Designing a minibinder for a Caulifigura coniformis protein

A phenylalanine on a loop is the landmark of this site, which continues across a set of strands rich in threonines and bordered by charged residues. The target is the carboxypeptidase regulatory-like domain-containing protein of Caulifigura coniformis, and the binder is a 63-residue minibinder that meets it with two helices.

Target sequence: MSTPARSSLTAAIVLMASLTGCSGGVELNRREVRGSVTMKGEPLETGTVTLFPLGNGHVASGRIENGTFLIEQAFGPIPGDYRVEITGQKSTGKMIRVEEPGAEPREVAETKSIVPGEYNERSTLALTVGEKETVVEQSFELK

Starting binder: NAAILAAYLELYGKIIYFMIQDFRRKKKDDDDDPEAFAAFQERLQKAQDAMEEVYYALKKALQ

The two are predicted to dock like this:
Amino acid sequence: MSTPARSSLTAAIVLMASLTGCSGGVELNRREVRGSVTMKGEPLETGTVTLFPLGNGHVASGRIENGTFLIEQAFGPIPGDYRVEITGQKSTGKMIRVEEPGAEPREVAETKSIVPGEYNERSTLALTVGEKETVVEQSFELK
Amino acid sequence: NAAILAAYLELYGKIIYFMIQDFRRKKKDDDDDPEAFAAFQERLQKAQDAMEEVYYALKKALQ
Repeated sequence: MSTPARSSLTAAIVLMASLTGCSGGVELNRREVRGSVTMKGEPLETGTVTLFPLGNGHVASGRIENGTFLIEQAFGPIPGDYRVEITGQKSTGKMIRVEEPGAEPREVAETKSIVPGEYNERSTLALTVGEKETVVEQSFELK
Repeated sequence: NAAILAAYLELYGKIIYFMIQDFRRKKKDDDDDPEAFAAFQERLQKAQDAMEEVYYALKKALQ
């Protein structure tokens, strides 16, 4: 059985690869970012830290687990200024059924969002990633 | 090879951006829907995990 879609995708990948030559091993200028997150003094059990570039850069995001987050170096930000959005939730103790188009229904722990919009949709939190550090340690104490 | 990885990572960031903005666009005002939020968080986590796995497979293939 042939798979024409795979052939087309393979051709596109080969074309892109032929343009890059043999240069390799150069770091992509990205940084690891890690730290802790608290809301009113309590560590966030689960949530997300997302960095949105204010200028040159790209979006980077990491999961909050047990009050800490990590954005691995490979997927981290390049030097620059970033707007930080933080979401966080707390388990209610119940299980709920979730249904998404194209996915089988499943049960997950019900959570309640506990981080107000001023730390995400309307966030003014910021992070500056400097040129010299390879690991950025930044904690957020939300009020 | 570095250029290919950089292009992939740029795409990765744009997909994350789109997913967050798409969820926010569909959320009305301050309405908190725990089912929708939980589904979105899981979808985002799965997408990040999958794209990161592909990144490492691509990096290995380009060695």

All structures and outcomes here come from computer prediction, and none has been measured in an assay. Target residues are labelled as such, and all others belong to the binder.

At the start, helix 1 lays L9 and Y12 against target F75, while I16, Y17 and I20 cover a patch formed by target T50, F52 and V59. R24 and K27 make salt bridges with target E85 and E121, respectively. Helix 2 crosses the strands with mostly polar side chains, then brings E52, Y55 and Y56 back to target F75. Each step mutates the running best, initially the starting binder, and is compared with it.

1. Swapping in A2P, L5V, Y12S and Q48Y is predicted to leave a far weaker binder. Before the change, Y12 rests on target F75, Q48 hydrogen bonds to the backbone of target S61, and A2 and L5 only graze target L28. The variant cannot be placed reliably, so its contacts are unknown. Losing an aromatic ring at 12 or adding bulk at 48 could be responsible, but the four mutations are not separated.

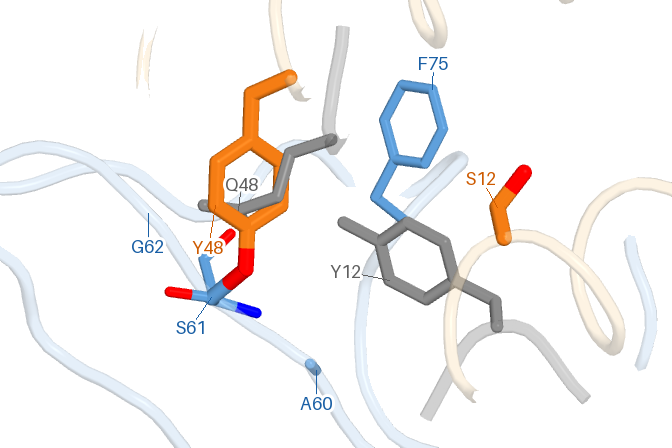
Q48Y and Y12S near target A60, S61, G62 and F75, with old side chains in gray, new ones in orange and target residues in blue. These views use one predicted model apiece and draw its polar contacts as dashes; only those that persist from model to model count as bonds in the text.

2. The G13K variant shows far poorer predicted binding. G13 lies on the contact face of helix 1, just brushing target V59, and with lysine there the model finds no dependable arrangement for the complex. Glycine lets a helix approach a surface closely, so a long, charged side chain probably has too little room.

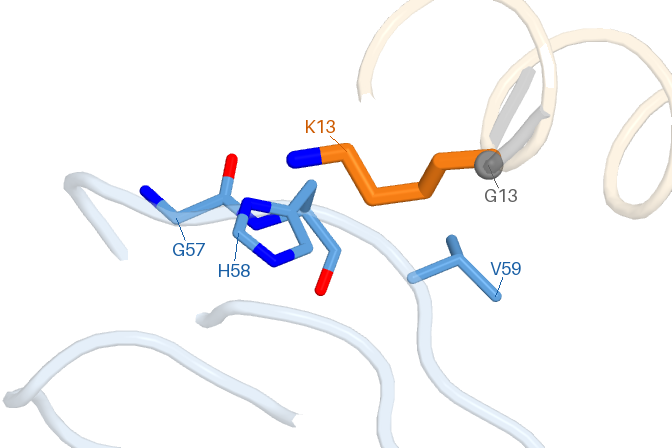
G13K, with the variant overlaid on the earlier design's pose, beside target G57, H58 and V59.

3. For A3D, Q41L, Q45N and E52L together, the computed effect on binding is strongly unfavorable. On helix 2, Q41 originally hydrogen bonds to target T48, Q45 lies against target R63 and E52 against target F75, while A3 is peripheral. No trustworthy pose emerges afterwards. Leucine cannot make the side-chain bond of Q41, and asparagine shortens the reach at 45, though neither is shown to be the cause. The starting binder remains the running best.

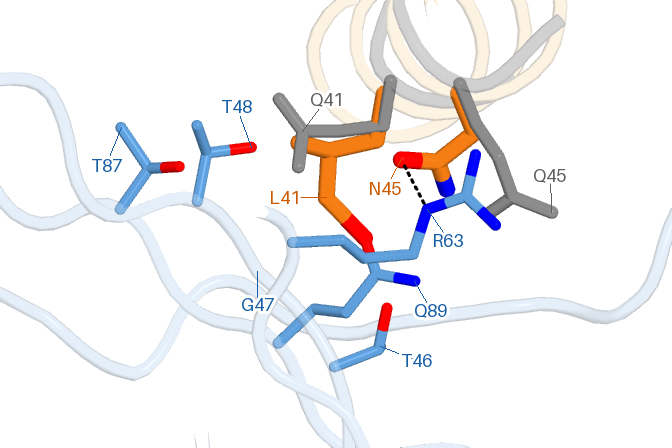
Q41L and Q45N with target T46, T48, R63, T87 and Q89.

4. Introducing P34N and E52Q is expected to make a stronger binder. Early in helix 2, P34 hardly reaches target T111, whereas N34 sits against target K112 and hydrogen bonds to the backbone of target S113. Q52 keeps the contact with target F75 while removing a negative charge next to target E72. K59 also gains a salt bridge with target E27. Either the new bonds or the relief of repulsion could explain the gain, and both mutations are carried forward.

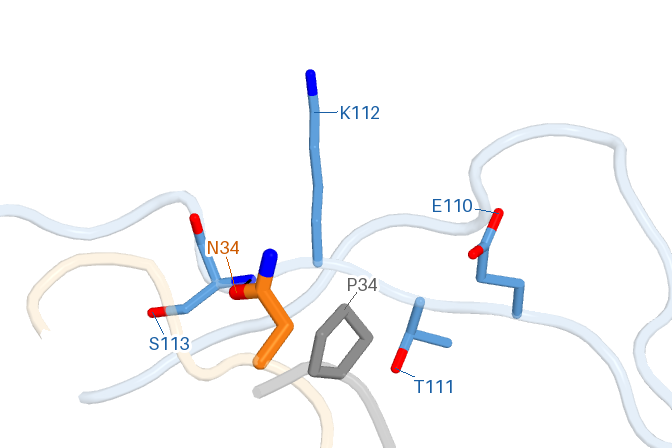
P34N beside target E110, T111, K112 and S113.

5. The R24K variant shows essentially unchanged binding in the model. Near the end of helix 1, lysine preserves the salt bridge with target E85 and, like arginine, sits close to the positive target R83. It gives up the packing against target E121, which suggests that the charge matters more here than the shape of arginine. The running best keeps R24.

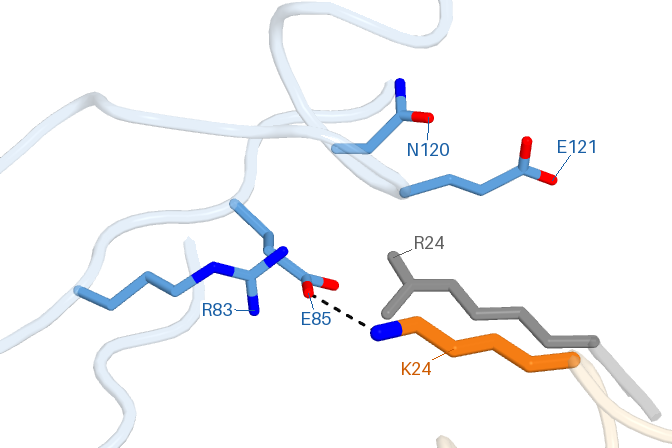
R24K among target R83, E85, N120 and E121.

6. For A2E, G13S, R24K and A39V, the predicted effect on binding is about neutral. S13 adds a hydrogen bond to the backbone of target V59, K24 still pairs with target E85, and E2 and V39 only skim the target. Elsewhere, R43 gains a salt bridge with target E100, but I16 leaves target V59 and Q45 loses a hydrogen bond to target R63. A small side chain thus seems to fit at 13, though gains and losses may be cancelling. None of these is kept.

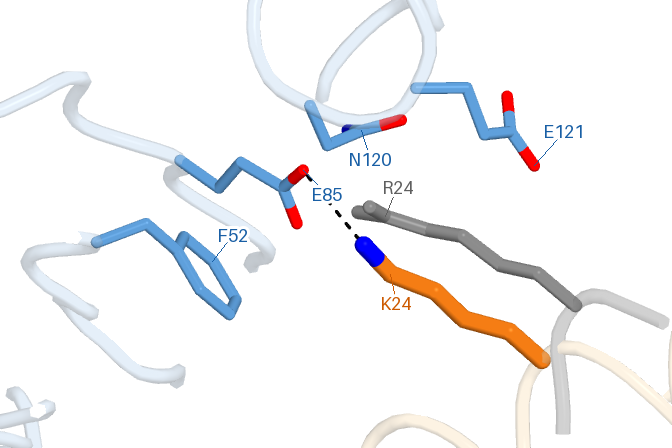
R24K with target F52, E85, N120 and E121.

7. Swapping in L9D and Q45E gives a much weaker predicted binder. In the running best, L9 nestles against target R30 and F75, and Q45 both touches and hydrogen bonds to target R63. Acids near those arginines might look attractive, yet the variant has no reliable placement. Putting a carboxylate where leucine covers an aromatic ring is a plausible culprit, since shedding its water is costly, but Q45E may contribute too.

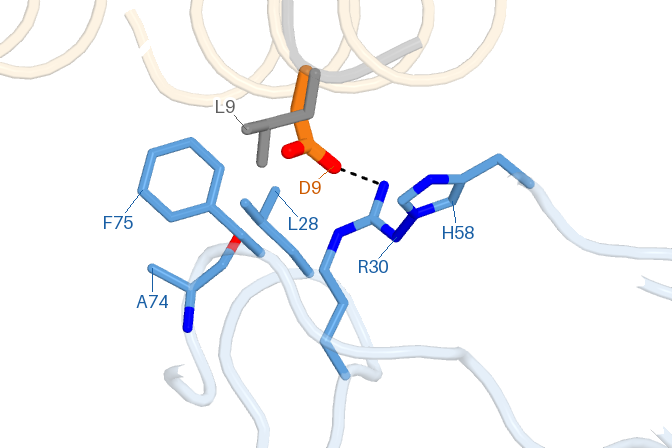
L9D near target L28, R30, H58, A74 and F75.

8. The variant with I20D and Q48T shows much poorer modelled binding. I20 covers target T50 and F52, while D20 keeps only the latter and brings a negative charge close to target E85. T48 loses the faint touch that Q48 has on target S61. The binder shifts, and N34 lets go of target K112 and S113. Charge in a nonpolar patch is the likelier problem, although it is not tested alone.

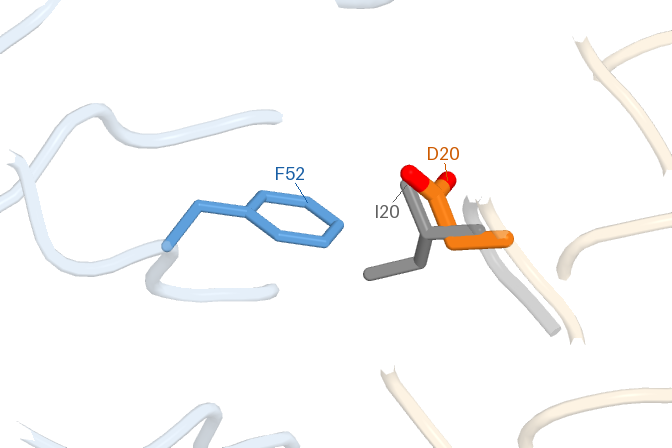
I20D beside target F52, with the old binder overlaid on the new pose.

9. Taken together, F37R, Q41F, Q52E and Y56R have a strongly unfavorable predicted effect on binding. F37 lies across target T87, Q89 and S113, and R37 retains only the last. F41 cannot make the hydrogen bonds of Q41 to target T48 and T87. E52 and R56 both stay on target F75, with R56 forming a salt bridge to target E72. The binder moves, and the bond from N34 to target S113 is lost. Disruption along the strands may explain the drop, but no single mutation can be blamed.

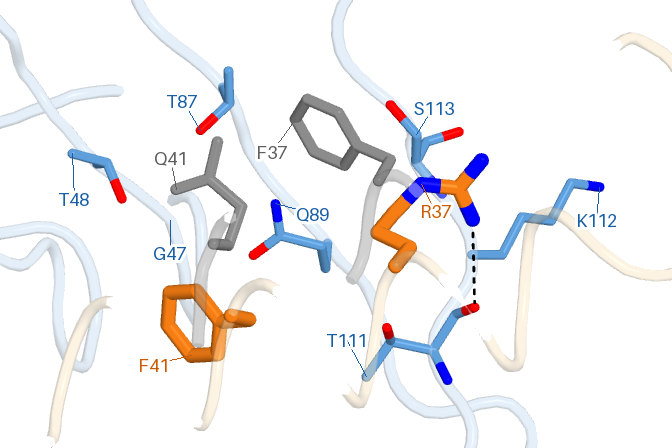
F37R and Q41F with target T48, T87, Q89, T111 and S113.

10. Putting in Y56V is predicted to weaken binding. Late in helix 2, Y56 hydrogen bonds to target E72 and leans on target F75. Valine makes no lasting contact, and the neighbouring Y55 loses its hold on target A74. As a lone mutation, this shows that position 56 contributes, probably through a side chain long enough to reach the loop and able to donate a hydrogen bond.

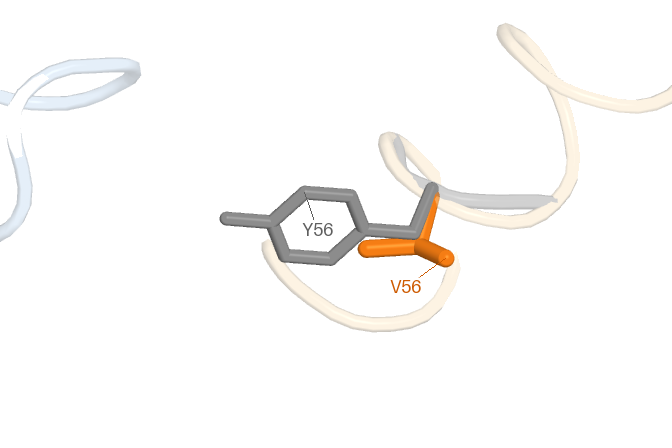
Y56V, with the old binder overlaid on the new pose and no target residue drawn.

11. The L5F and G13I variant shows far poorer computed binding. L5 only brushes target L28, and F5 finds no steady partner. I13 presses on target H58, and the binder shifts, pulling L9, E10 and R24 out of their packing with target R30, H58 and E121, respectively. Q48 does gain a hydrogen bond to target S61. Read alongside G13K and G13S, this suggests that bulk at 13 displaces helix 1, although L5F is not cleared.

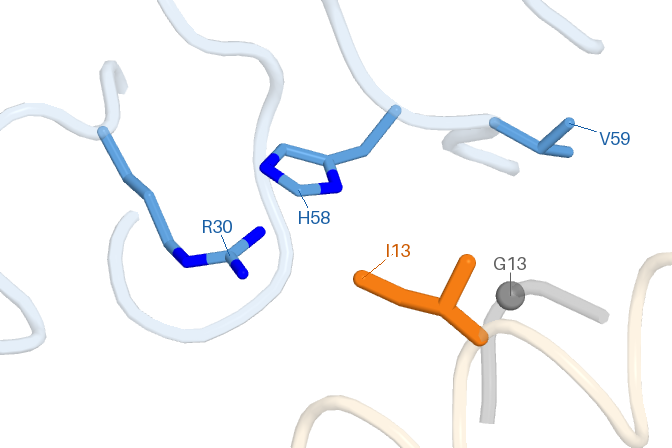
G13I with target R30, H58 and V59.

12. For N34E, the predicted effect on binding is roughly nil. Glutamate keeps the contact with target K112 and the hydrogen bond to the backbone of target S113, and adds packing and a side-chain bond to that serine. Elsewhere, Y55 meets target E27 and E10 leaves target H58. The richer local contacts bring no clear benefit, so N34 stays.

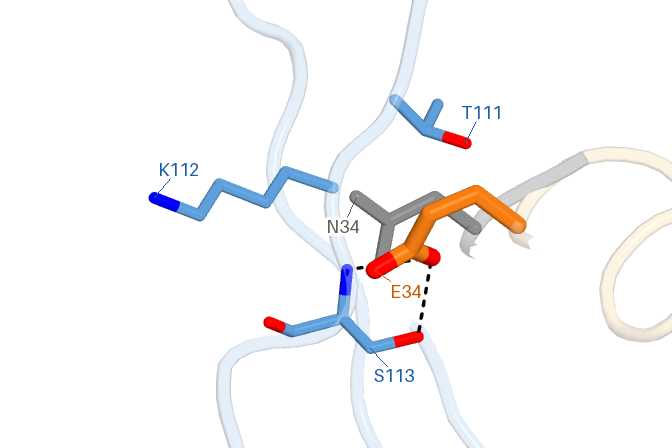
N34E beside target T111, K112 and S113.

13. Swapping in E10R and I20L is expected to leave a weaker binder. R10 stays against target H58 and adds a salt bridge with target E27, while K59 loses its own bridge to that residue. L20 touches target T50 but no longer target F52, and hydrogen bonds from N34 and Q45 disappear. The new ion pair may simply replace an old one, while isoleucine's shape may suit the patch better than leucine's. Neither mutation is isolated or kept.

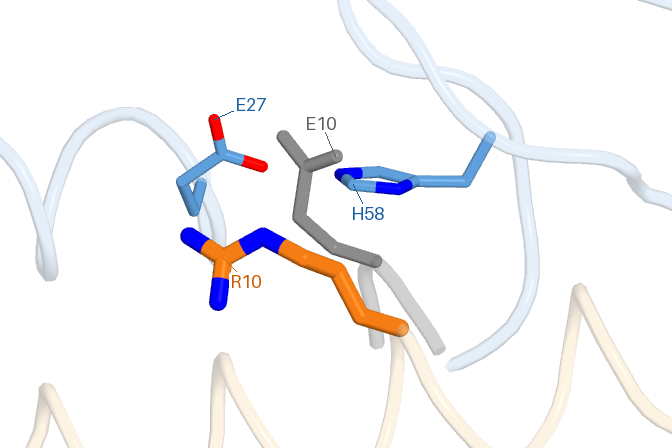
E10R with target E27 and H58.

14. The A38S variant shows better predicted binding. On helix 2, A38 scarcely contacts target T111, whereas serine hydrogen bonds to both its backbone and its side chain. A39 and Q41 also settle against target V98 and Q89, respectively, although N34 and Q45 lose their hydrogen bonds to target S113 and R63. A small hydroxyl within reach of polar partners is the likely source of the gain. This becomes the running best.

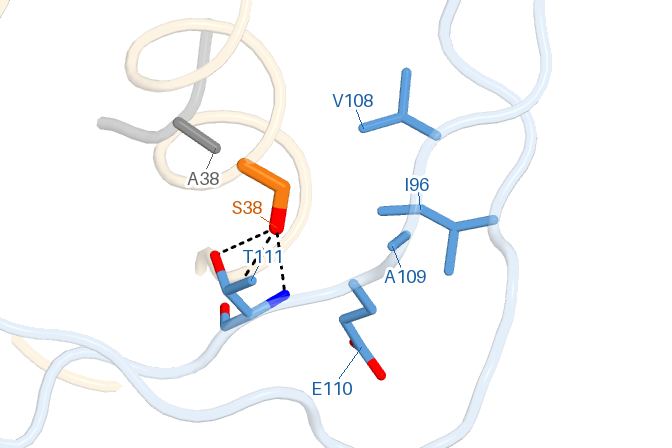
A38S near target I96, V108, A109, E110 and T111.

15. The computed effect of K26A and Y56R on binding is close to neutral. Position 26 on helix 1 has no persistent contact in either form. R56 replaces the tyrosine's hydrogen bond to target E72 with a salt bridge and still lies against target F75. Unlike valine, arginine appears to have the length and polar tip to do both jobs. The running best is unchanged.

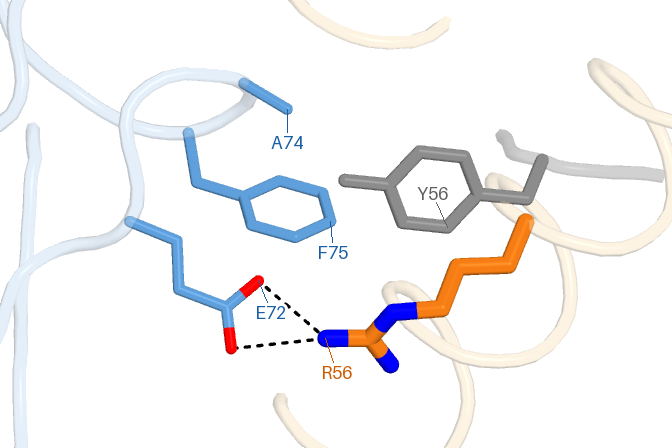
Y56R with target E72, A74 and F75.

16. Introducing A6M, E10K, S38R and Q45F makes a stronger binder by prediction. F45 keeps the packing of Q45 against target R63, extends it to target T48, and hydrogen bonds to that arginine through its own backbone. K10 rests on target H58, which E10 only grazes at this stage, and M6 has no steady contact. R38 trades the serine's bonds to target T111 for packing against target V108, close to the like-charged target R106. N34 regains its bond to target S113. An aromatic ring against an arginine is an appealing explanation, but the credit belongs to the set, and all four are carried forward.

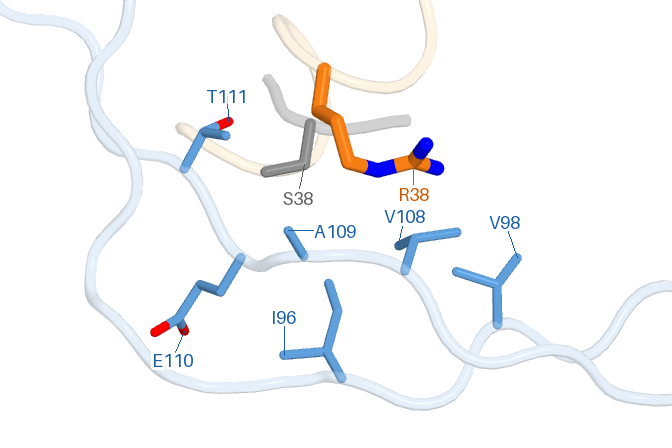
S38R among target I96, V98, V108 and T111.

17. The R38S and Y56R variant shows poorer modelled binding. S38 gives up target V108 and bonds to the backbone of target T111, without the side-chain bond seen in step 14. R56 pairs with target E72 but this time misses target F75, and N34 loses its bond to target S113. Both residues were acceptable earlier, so their value seems to depend on their surroundings. Which costs more is unresolved, and neither is kept.

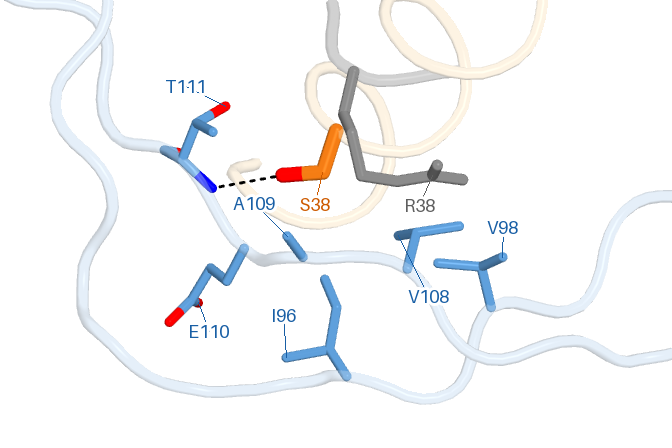
R38S among target I96, V98, V108 and T111.

18. For K10E and F37R, the predicted effect on binding is about neutral. Position 10 lies against target H58 with either charge, and both F37 and R37 only skim target Q89 and S113. Unless the two effects cancel, neither position is demanding in this design, which hints that E10K does not drive the gain in step 16. The running best stays as it is.

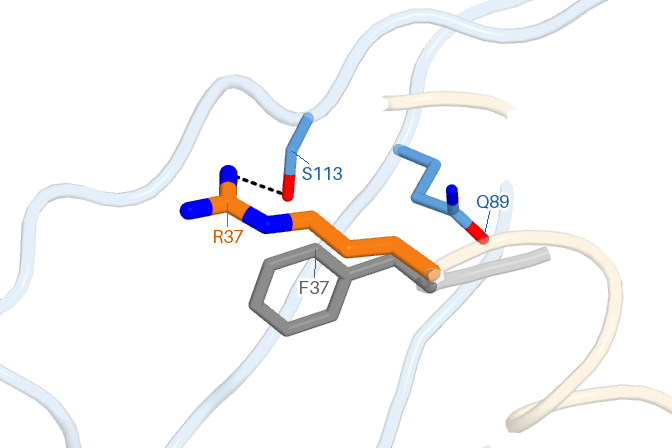
F37R beside target Q89 and S113.

The best design overall is the one from step 16, which differs from the start by A6M, E10K, P34N, A38R, Q45F and E52Q. Its interface is modelled with confidence, and its predicted binding is far better than that of the starting binder.

Final binder: NAAILMAYLKLYGKIIYFMIQDFRRKKKDDDDDNEAFRAFQERLFKAQDAMQEVYYALKKALQ

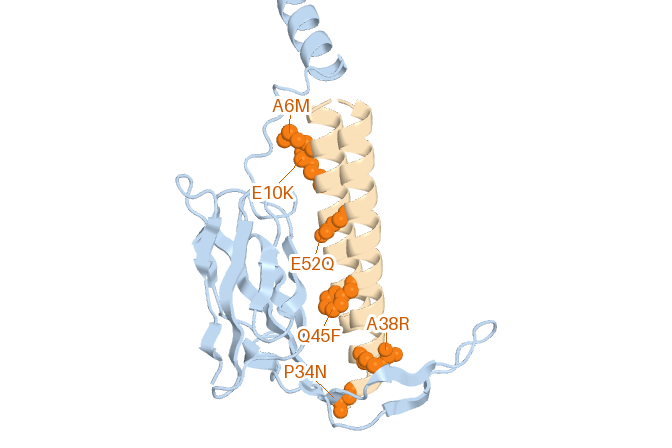
The whole final complex, with the target in pale blue, the binder in pale orange and the side chains that differ from the start as orange spheres.

So what does this target want? On helix 1, the predictions favor a close-fitting hydrophobic face, with L9 and Y12 on target F75, and I16, Y17 and I20 over target T50, F52 and V59. I16 and Y17 are never varied, so their role rests on contacts alone. Position 13 does best small, as glycine or perhaps serine, and either arginine or lysine at 24 can pair with target E85.

On helix 2, the predictions favor asparagine or glutamate at 34 to bond with target S113, and a long hydrogen bond donor at 56, where tyrosine spans target E72 and F75 most consistently. Serine beats alanine at 38, while arginine serves there in the final combination. Glutamine at 41 among the polar strand residues, phenylalanine at 45 against target T48 and R63, and neutral glutamine at 52 complete the face, though the evidence for these comes from grouped mutations. The models disfavor bulk at 13 and a short nonpolar side chain at 56 and, less certainly, acids at 9 or 20, loss of the ring at 12 and hydrophobic replacements at 41.